Edits to an antibody Fv directed at an AsnC/Lrp ligand binding domain

Target sequence: MPLGIYILKTVPGKEKEVQKKLLEEFEFDEAYVVTGQFDIIAKIFVPLTRRGFEELKERIAELEGVKEVKYLEAIV

Starting antibody Fv: VH: QVQLVQSGAEVKKPGASVKVSCKASGYISDNYRMHWVRQAPGQGLEWMGETRPLIDSTTYNEKFKGKATMTRDTSTSTAYMELSSLRSEDTAVYYCTIQELGEESKYYWGQGTLVTVSS VL: DIVMTQTPLSLSVTPGQPASISCRSSQSLLQFLSLFLGEWYLQKPGQSPKLLIYKLSNRYSGVPDRFSGSGSGTGFTLKISRVEAEDVGVYYCFQKFQGKGTFGGGTKLEIK

Predicted structure:
């Protein structure tokens, strides 16, 4: 099953709201609020192409409270 | 193999409440979606709601808001679904089901709990 | 709210012949990945439902390769390439949209 990994920066104070949307609306398998340069790391196993995962990144970026999204392609 | 074990069949009068339990017979990770599903006699499957204990999230089918309450006892790892103000139309088999999340999701179904509501 | 319309309501199939069951959604399933989360279940008489297909097209462990799933925009389809006697039961589709799940109405498969 293809894996998408996403790292997000959120508006301060919106971390849990965004986490909840990823898990409930986008049906992500995992989403963690973290410390460091980014606020959320999230993982989804879904039969998408690389282009599909890029489109998913763009849809995540449209969520209220999301400042930045990066898609990390899993190689192994 | 891991199984979901539900509480036994119950007979209730209209207006009463019922609380169905669901517990895994072995280890399941804490990262899962649990659904509650009912099936009236001779009818199809009806989704009642979902819980995600890792994030303390519960989502109800609008039909069951105010009627069903889904809870979990973390000390015993037992899930509960409570229906209030029972009517004869609530007579059904009630299932719990778990999707354990990860690269290879594992799906588990309870054996079902028959709840009969009759005068 | 999403309505899932499952067709046909029943099938009577000669052993060895193909079968096809469809579910259509009242709304597009492409938003929020709902299409790619579609599932198919088989419920045999007196048993709990058992998963056949998850995430649109992936066969669950132990499911024969004669079962396949596919879909587009507003719906998804289960195909059985050669029906066997053990395939008798009621088939249900399931999808999630914005965190809420919906089952199709069911399709009863019988052997002719």
């Amino acid at each position: 099953m293809p894996l998408g990994i996403y790292i997000l920066k959120t508006v301060p104070g919106k971390e849990k709201e965004v986490q909840k949307k990823l898990l409930e609306e986008f049906e992500f398998d995992e989403a963690y609020v973290v410390t460091g340069q980014f606020d959320i790391i999230a993982k989804i196993f879904v039969p998408l192409t690389r282009r599909g995962f890029e489109e998913l990144k763009e849809r995540i970026a449209e969520l209220e409270g999301v400042k930045e999204v990066k898609y990390l392609e899993a190689i192994v | 193999q891991v199984q979901l074990v539900q509480s036994g069949a119950e007979v209730k009068k209209p207006g009463a409440s019922v609380k169905v339990s669901c517990k895994a017979s072995g280890y399941i990770s804490d990262n899962y979606r649990m659904h509650w599903v009912r099936q009236a006699p001779g009818q199809g499957l009806e989704w009642m709601g979902e819980t995600r204990p890792l994030i303390d999230s519960t989502t109800y089918n609008e039909k069951f808001k105010g009627k069903a309450t889904m809870t979990r006892d973390t000390s015993t790892s037992t899930a509960y679904m409570e229906l209030s103000s029972l009517r004869s139309e609530d007579t059904a088999v009630y299932y719990c089901t778990i999707q354990e999340l990860g690269e290879e999701s594992k799906y588990y179904w309870g054996q079902g709990t028959l709840v009969t509501v009759s005068s | 709210d999403i309505v899932m319309t499952q067709t046909p309501l029943s099938l009577s199939v000669t052993p060895g012949q193909p079968a096809s069951i469809s579910c259509r959604s009242s709304q597009s399933l492409l938003q929020f990945l709902s299409l790619f989360l579609g599932e198919w279940y088989l419920q045999k008489p007196g048993q709990s439902p058992k998963l056949l297909i998850y995430k649109l097209s992936n066969r669950y462990s132990g499911v024969p390769d004669r079962f396949s799933g596919s879909g587009s925009g507003t719906g998804f389809t289960l195909k059985i390439s050669r029906v066997e006697a053990e395939d008798v039961g009621v088939y249900y589709c399931f999808q999630k949209f914005q965190g809420k799940g919906t089952f199709g109405g069911g399709t009863k498969l019988e052997i002719k």

The target is an AsnC/Lrp ligand binding domain-containing transcription regulator from Thermococci. The site centres on its acidic Glu27 and Asp29, flanked by a helix bearing Leu23 and a hydrophobic stretch from Phe45 to Leu48. Antibody residues are marked heavy or light and numbered sequentially along each chain; unmarked residues are the target's. All structures and outcomes here are computed predictions, not laboratory measurements.

Round 1 puts serine in place of heavy Asn31, phenylalanine in place of heavy Arg33 and alanine in place of light Gly99, and ranks far worse than the start. Originally, heavy Asn31 hydrogen-bonds to the Asp29 backbone, while heavy Arg33 pairs with Glu27 and bonds to the backbone of Glu27 and Phe28. Phenylalanine can do neither, a plausible cause, but the variant cannot be placed reliably on the target.

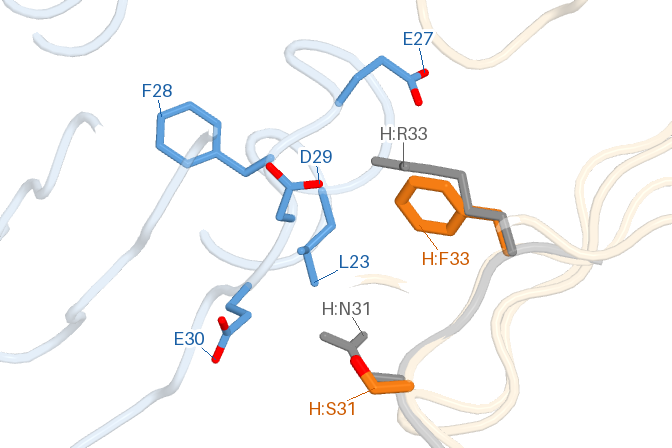
Phenylalanine and serine in place of heavy Arg33 and Asn31, laid onto the earlier pose near Glu27 and Asp29, with old side chains gray, new ones orange and target residues blue. In every panel, a dashed line is a polar contact in that particular model; the text follows the consensus of the predictions, so the two can differ.

Round 2 tries arginine in place of heavy Asn31, alanine in place of heavy Arg52, serine in place of light Phe32 and isoleucine in place of light Asn58, and ranks about the same. The hydrogen bonds from heavy Arg52 to the backbone of Leu23, Phe28 and Asp29 vanish, as does the light Asn58 contact with Met1. The antibody docks differently, which may mask these losses. The start remains the working design.

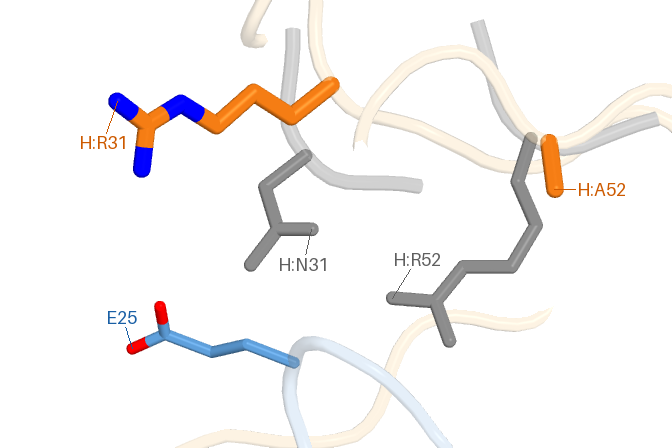
Alanine and arginine in place of heavy Arg52 and Asn31, with Glu25 drawn and the old binder laid onto the new pose.

In round 3, glutamine in place of heavy Leu54 is predicted to improve binding. The leucine, in CDR-H2, has no lasting partner, whereas the glutamine amide hydrogen-bonds to the Ala31 backbone, probably explaining the gain. Although a backbone bond from light Leu30 to Arg59 is lost, the edit enters the working design.

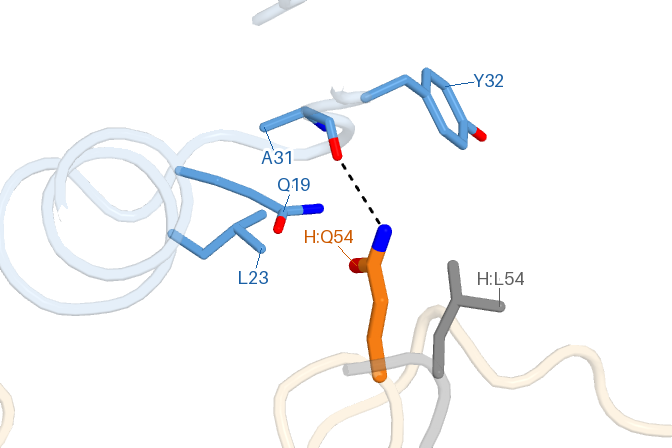
Glutamine in place of heavy Leu54, with Leu23 and Ala31.

Round 4 combines glutamine in place of heavy Asn31, lysine in place of heavy Arg52, methionine in place of light Phe32 and alanine in place of light Gly99, leaving predicted binding essentially unchanged. Heavy Gln31 bonds to Tyr32 instead of Asp29, and heavy Lys52 lies against Leu23 and Glu24 without the arginine's polar contacts. Light Met32 and Ala99 meet Glu25 and Glu24, respectively. Gains and losses may cancel, and nothing is kept.

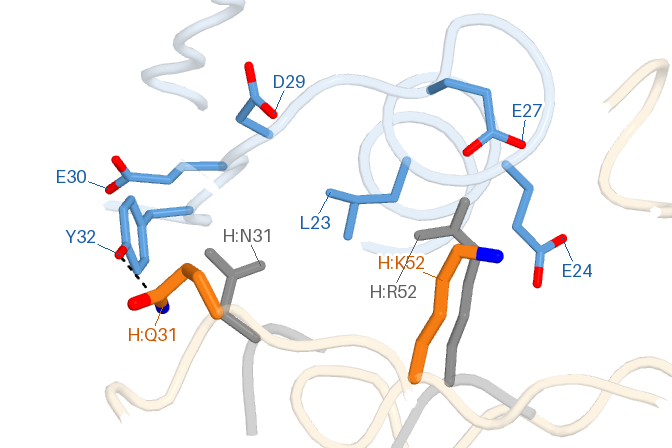
Lysine and glutamine in place of heavy Arg52 and Asn31, with Leu23, Glu24 and Tyr32.

Tryptophan in place of light Gln98, in round 5, is predicted to be harmless but no help. This CDR-L3 position goes from having no regular contact to grazing Glu25, apparently burying little of the large ring. The edit is set aside.

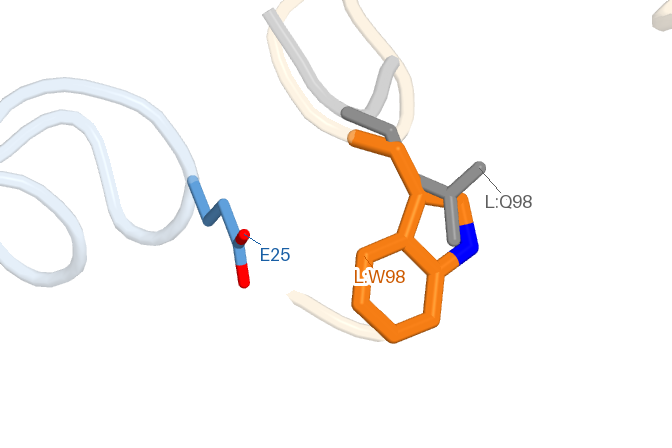
Tryptophan in place of light Gln98, with Glu25.

Round 6, with isoleucine in place of heavy Asn31, ranks level with the working design and is not adopted. Isoleucine cannot make the side-chain hydrogen bond to the Asp29 backbone, suggesting that this CDR-H1 bond contributes little.

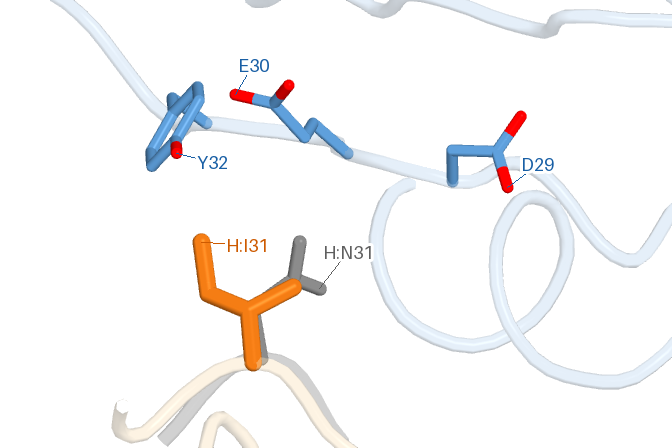
Isoleucine in place of heavy Asn31, with Asp29, Glu30 and Tyr32.

In round 7, valine in place of heavy Arg33, leucine in place of heavy Gly102 and arginine in place of light Phe32 are predicted to weaken binding. Valine forfeits the Glu27 salt bridge and the Phe28 backbone bond, and heavy Leu102 finds no partner. Light Arg32 gives up ring packing against Phe26 and Arg59 and brings like charge near the latter. Loss of heavy Arg33 is shared with round 1, making it a likely contributor. The edits are dropped.

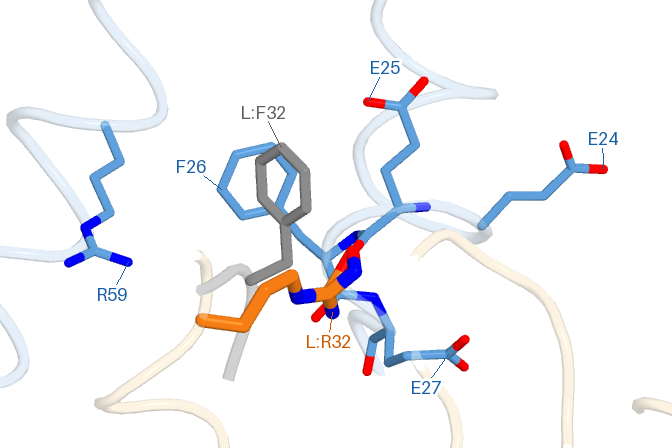
Arginine in place of light Phe32, with Phe26 and Arg59.

Round 8 puts tryptophan in place of light Asn58 and ranks about the same. The larger CDR-L2 side chain extends from Met1 to Pro2 and Phe45, but light Lys55 stops resting on Phe45, so one contact may simply replace another. The working design stands.

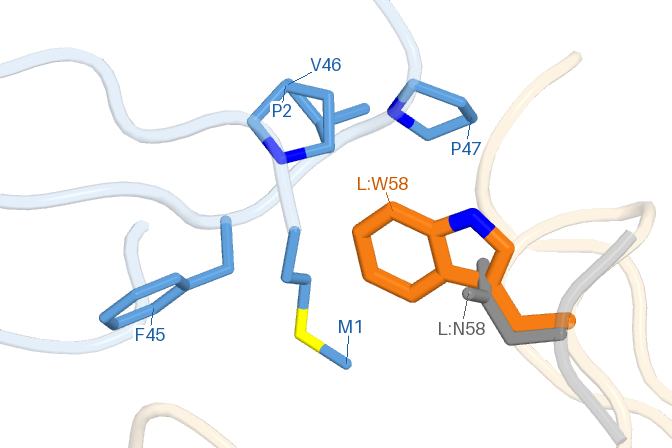
Tryptophan in place of light Asn58, with Met1, Pro2 and Phe45.

With aspartate in place of heavy Glu103, threonine in place of light Phe36, arginine in place of light Tyr54 and leucine in place of light Asn58, the round 9 variant is expected to be a weaker binder. The shorter heavy Asp103 no longer reaches Phe45. Light Thr36 holds Pro47 but releases Val46 and Leu48, and light Arg54, in the framework, leaves Met1, which light Leu58 still touches. Thinner coverage of this hydrophobic surface is a reasonable explanation, and the variant is discarded.

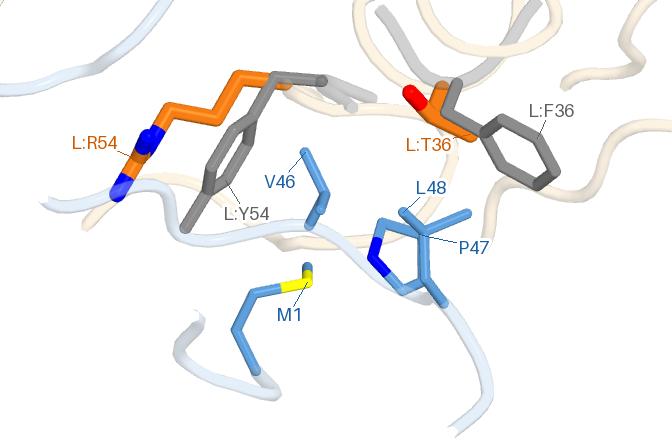
Threonine and arginine in place of light Phe36 and Tyr54, with Met1, Val46, Pro47 and Leu48.

Round 10 brings aspartate in place of light Leu30, phenylalanine in place of light Leu33 and tryptophan in place of light Gln98, and is predicted to strengthen binding. Light Asp30 forms a salt bridge with Arg59 from a previously idle position. Light Phe33 keeps the Leu56 contact and adds Phe26, Glu27 and Ile44, while light Trp98 settles against Phe26 and Arg59. Since the tryptophan alone is neutral, the gain presumably needs one or both CDR-L1 edits. All three are carried forward.

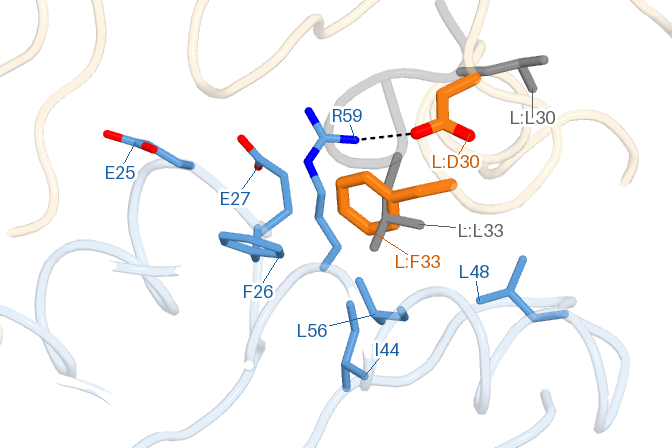
Phenylalanine and aspartate in place of light Leu33 and Leu30, with Phe26, Leu56 and Arg59.

In round 11, tyrosine in place of heavy Arg52, phenylalanine in place of heavy Leu101 and serine in place of heavy Gly102 are predicted to impair binding. Tyrosine still covers Leu23 but loses the arginine's bonds to the backbone of Leu23, Phe28 and Asp29. Closer packing of heavy Phe101 against Asp29 seemingly cannot compensate, and heavy Ser102 only brushes Phe45. None is retained.

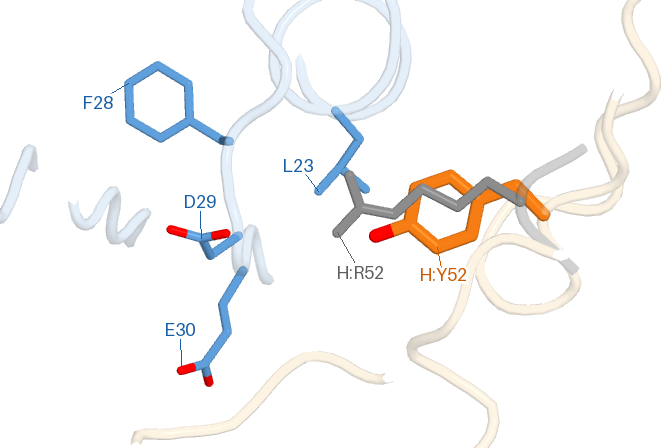
Tyrosine in place of heavy Arg52, with Leu23, Phe28 and Asp29.

Round 12 tries alanine in place of heavy Pro53, proline in place of heavy Gly102, histidine in place of light Gln31 and tyrosine in place of light Phe36, and ranks better. Heavy Pro102 rests on Phe45, which glycine only skims, and may stiffen CDR-H3. Light Tyr36 regains Val46 alongside Pro47 and Leu48. The other edited positions have no stable target contact before or after, while heavy Arg33 gains a salt bridge to Asp29 and loses its Phe28 bond. Credit cannot be divided, and all four edits join the working design.

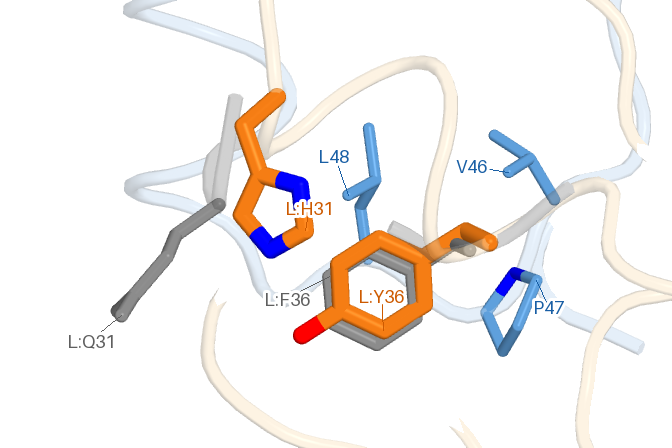
Tyrosine and histidine in place of light Phe36 and Gln31, with Val46, Pro47 and Leu48.

Round 13, with isoleucine in place of heavy Leu101, histidine in place of light Tyr36 and serine in place of light Gly99, is predicted to be harmful. Heavy Ile101 preserves the Asp29 contact and light Ser99 adds hydrogen bonds to Glu24, but the smaller, more polar light His36 loses Leu48. That loss may outweigh the new bonds, and the edits are left behind.

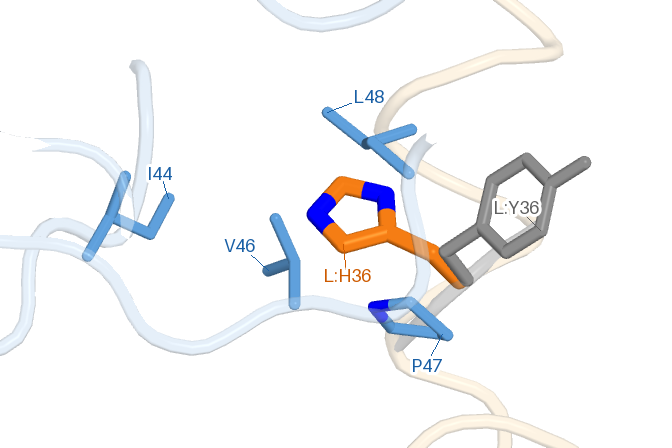
Histidine in place of light Tyr36, with Val46, Pro47 and Leu48.

Glutamate in place of heavy Gln54, in round 14, makes no clear difference to predicted binding and is not kept. The Ala31 hydrogen bond disappears while packing against Leu23 persists, so that bond appears dispensable in this background.

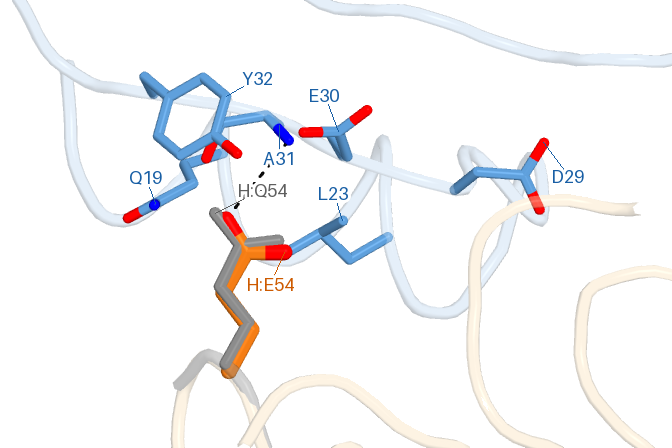
Glutamate in place of heavy Gln54, with Leu23 and Ala31.

Round 15 combines isoleucine in place of heavy Leu101, leucine in place of light Phe32, aspartate in place of light Phe33 and alanine in place of light Tyr36, and ranks about the same. Heavy Ile101 still meets Asp29, but light Leu32 lets go of Leu48, Glu55, Leu56 and Arg59, light Asp33 leaves Phe26, and light Ala36 touches only Pro47. The contacts do not explain why so much lost packing is tolerated. The working design is unchanged.

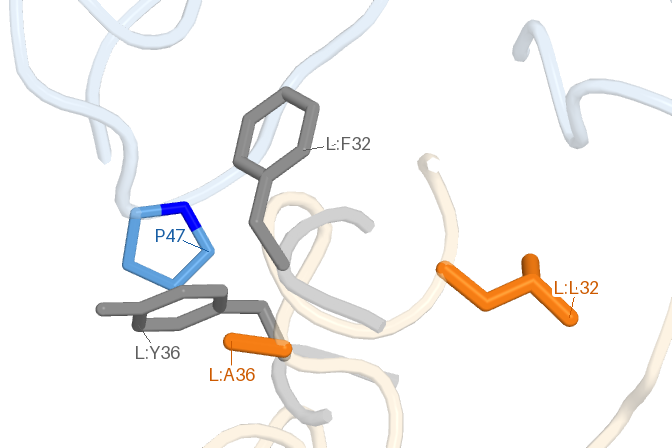
Leucine and alanine in place of light Phe32 and Tyr36, with Pro47 drawn and the old binder laid onto the new pose.

The best design overall comes from round 12 and also carries the edits of rounds 3 and 10. It ranks far better than the start, with a confidently predicted interface.

Final antibody Fv: VH: QVQLVQSGAEVKKPGASVKVSCKASGYISDNYRMHWVRQAPGQGLEWMGETRAQIDSTTYNEKFKGKATMTRDTSTSTAYMELSSLRSEDTAVYYCTIQELPEESKYYWGQGTLVTVSS VL: DIVMTQTPLSLSVTPGQPASISCRSSQSLDHFFSLYLGEWYLQKPGQSPKLLIYKLSNRYSGVPDRFSGSGSGTGFTLKISRVEAEDVGVYYCFQKFWGKGTFGGGTKLEIK

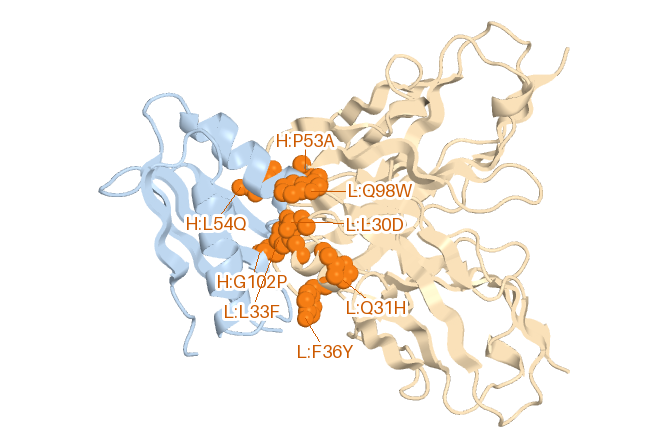
The final complex, with the target pale blue, the binder pale orange and side chains that differ from the start as orange spheres.

The predictions favor positive, hydrogen-donating side chains at the target's acidic centre: heavy Arg33 and light Lys96 at Glu27, heavy Arg33 and light Lys55 at Asp29, and heavy Arg52 along the neighbouring backbone. Beside Leu23 they favor glutamine over leucine at heavy 54, next to the hydrophobic heavy Ile55. On the nonpolar surfaces, the preferred combinations place heavy Pro102 on Phe45, light Tyr36 across Val46 to Leu48, and light Phe33 and Trp98 on Phe26, although round 15 shows that the CDR-L1 rings are not indispensable. Light Asp30 arrives in a favored set, but its salt bridge does not persist in the final interface.

Edits to avoid, each judged only in combination, are hydrophobic replacements for heavy Arg33, tyrosine at heavy 52, and threonine or histidine at light 36. Heavy 31 tolerates change, and extra bulk at light 58 brings no predicted benefit.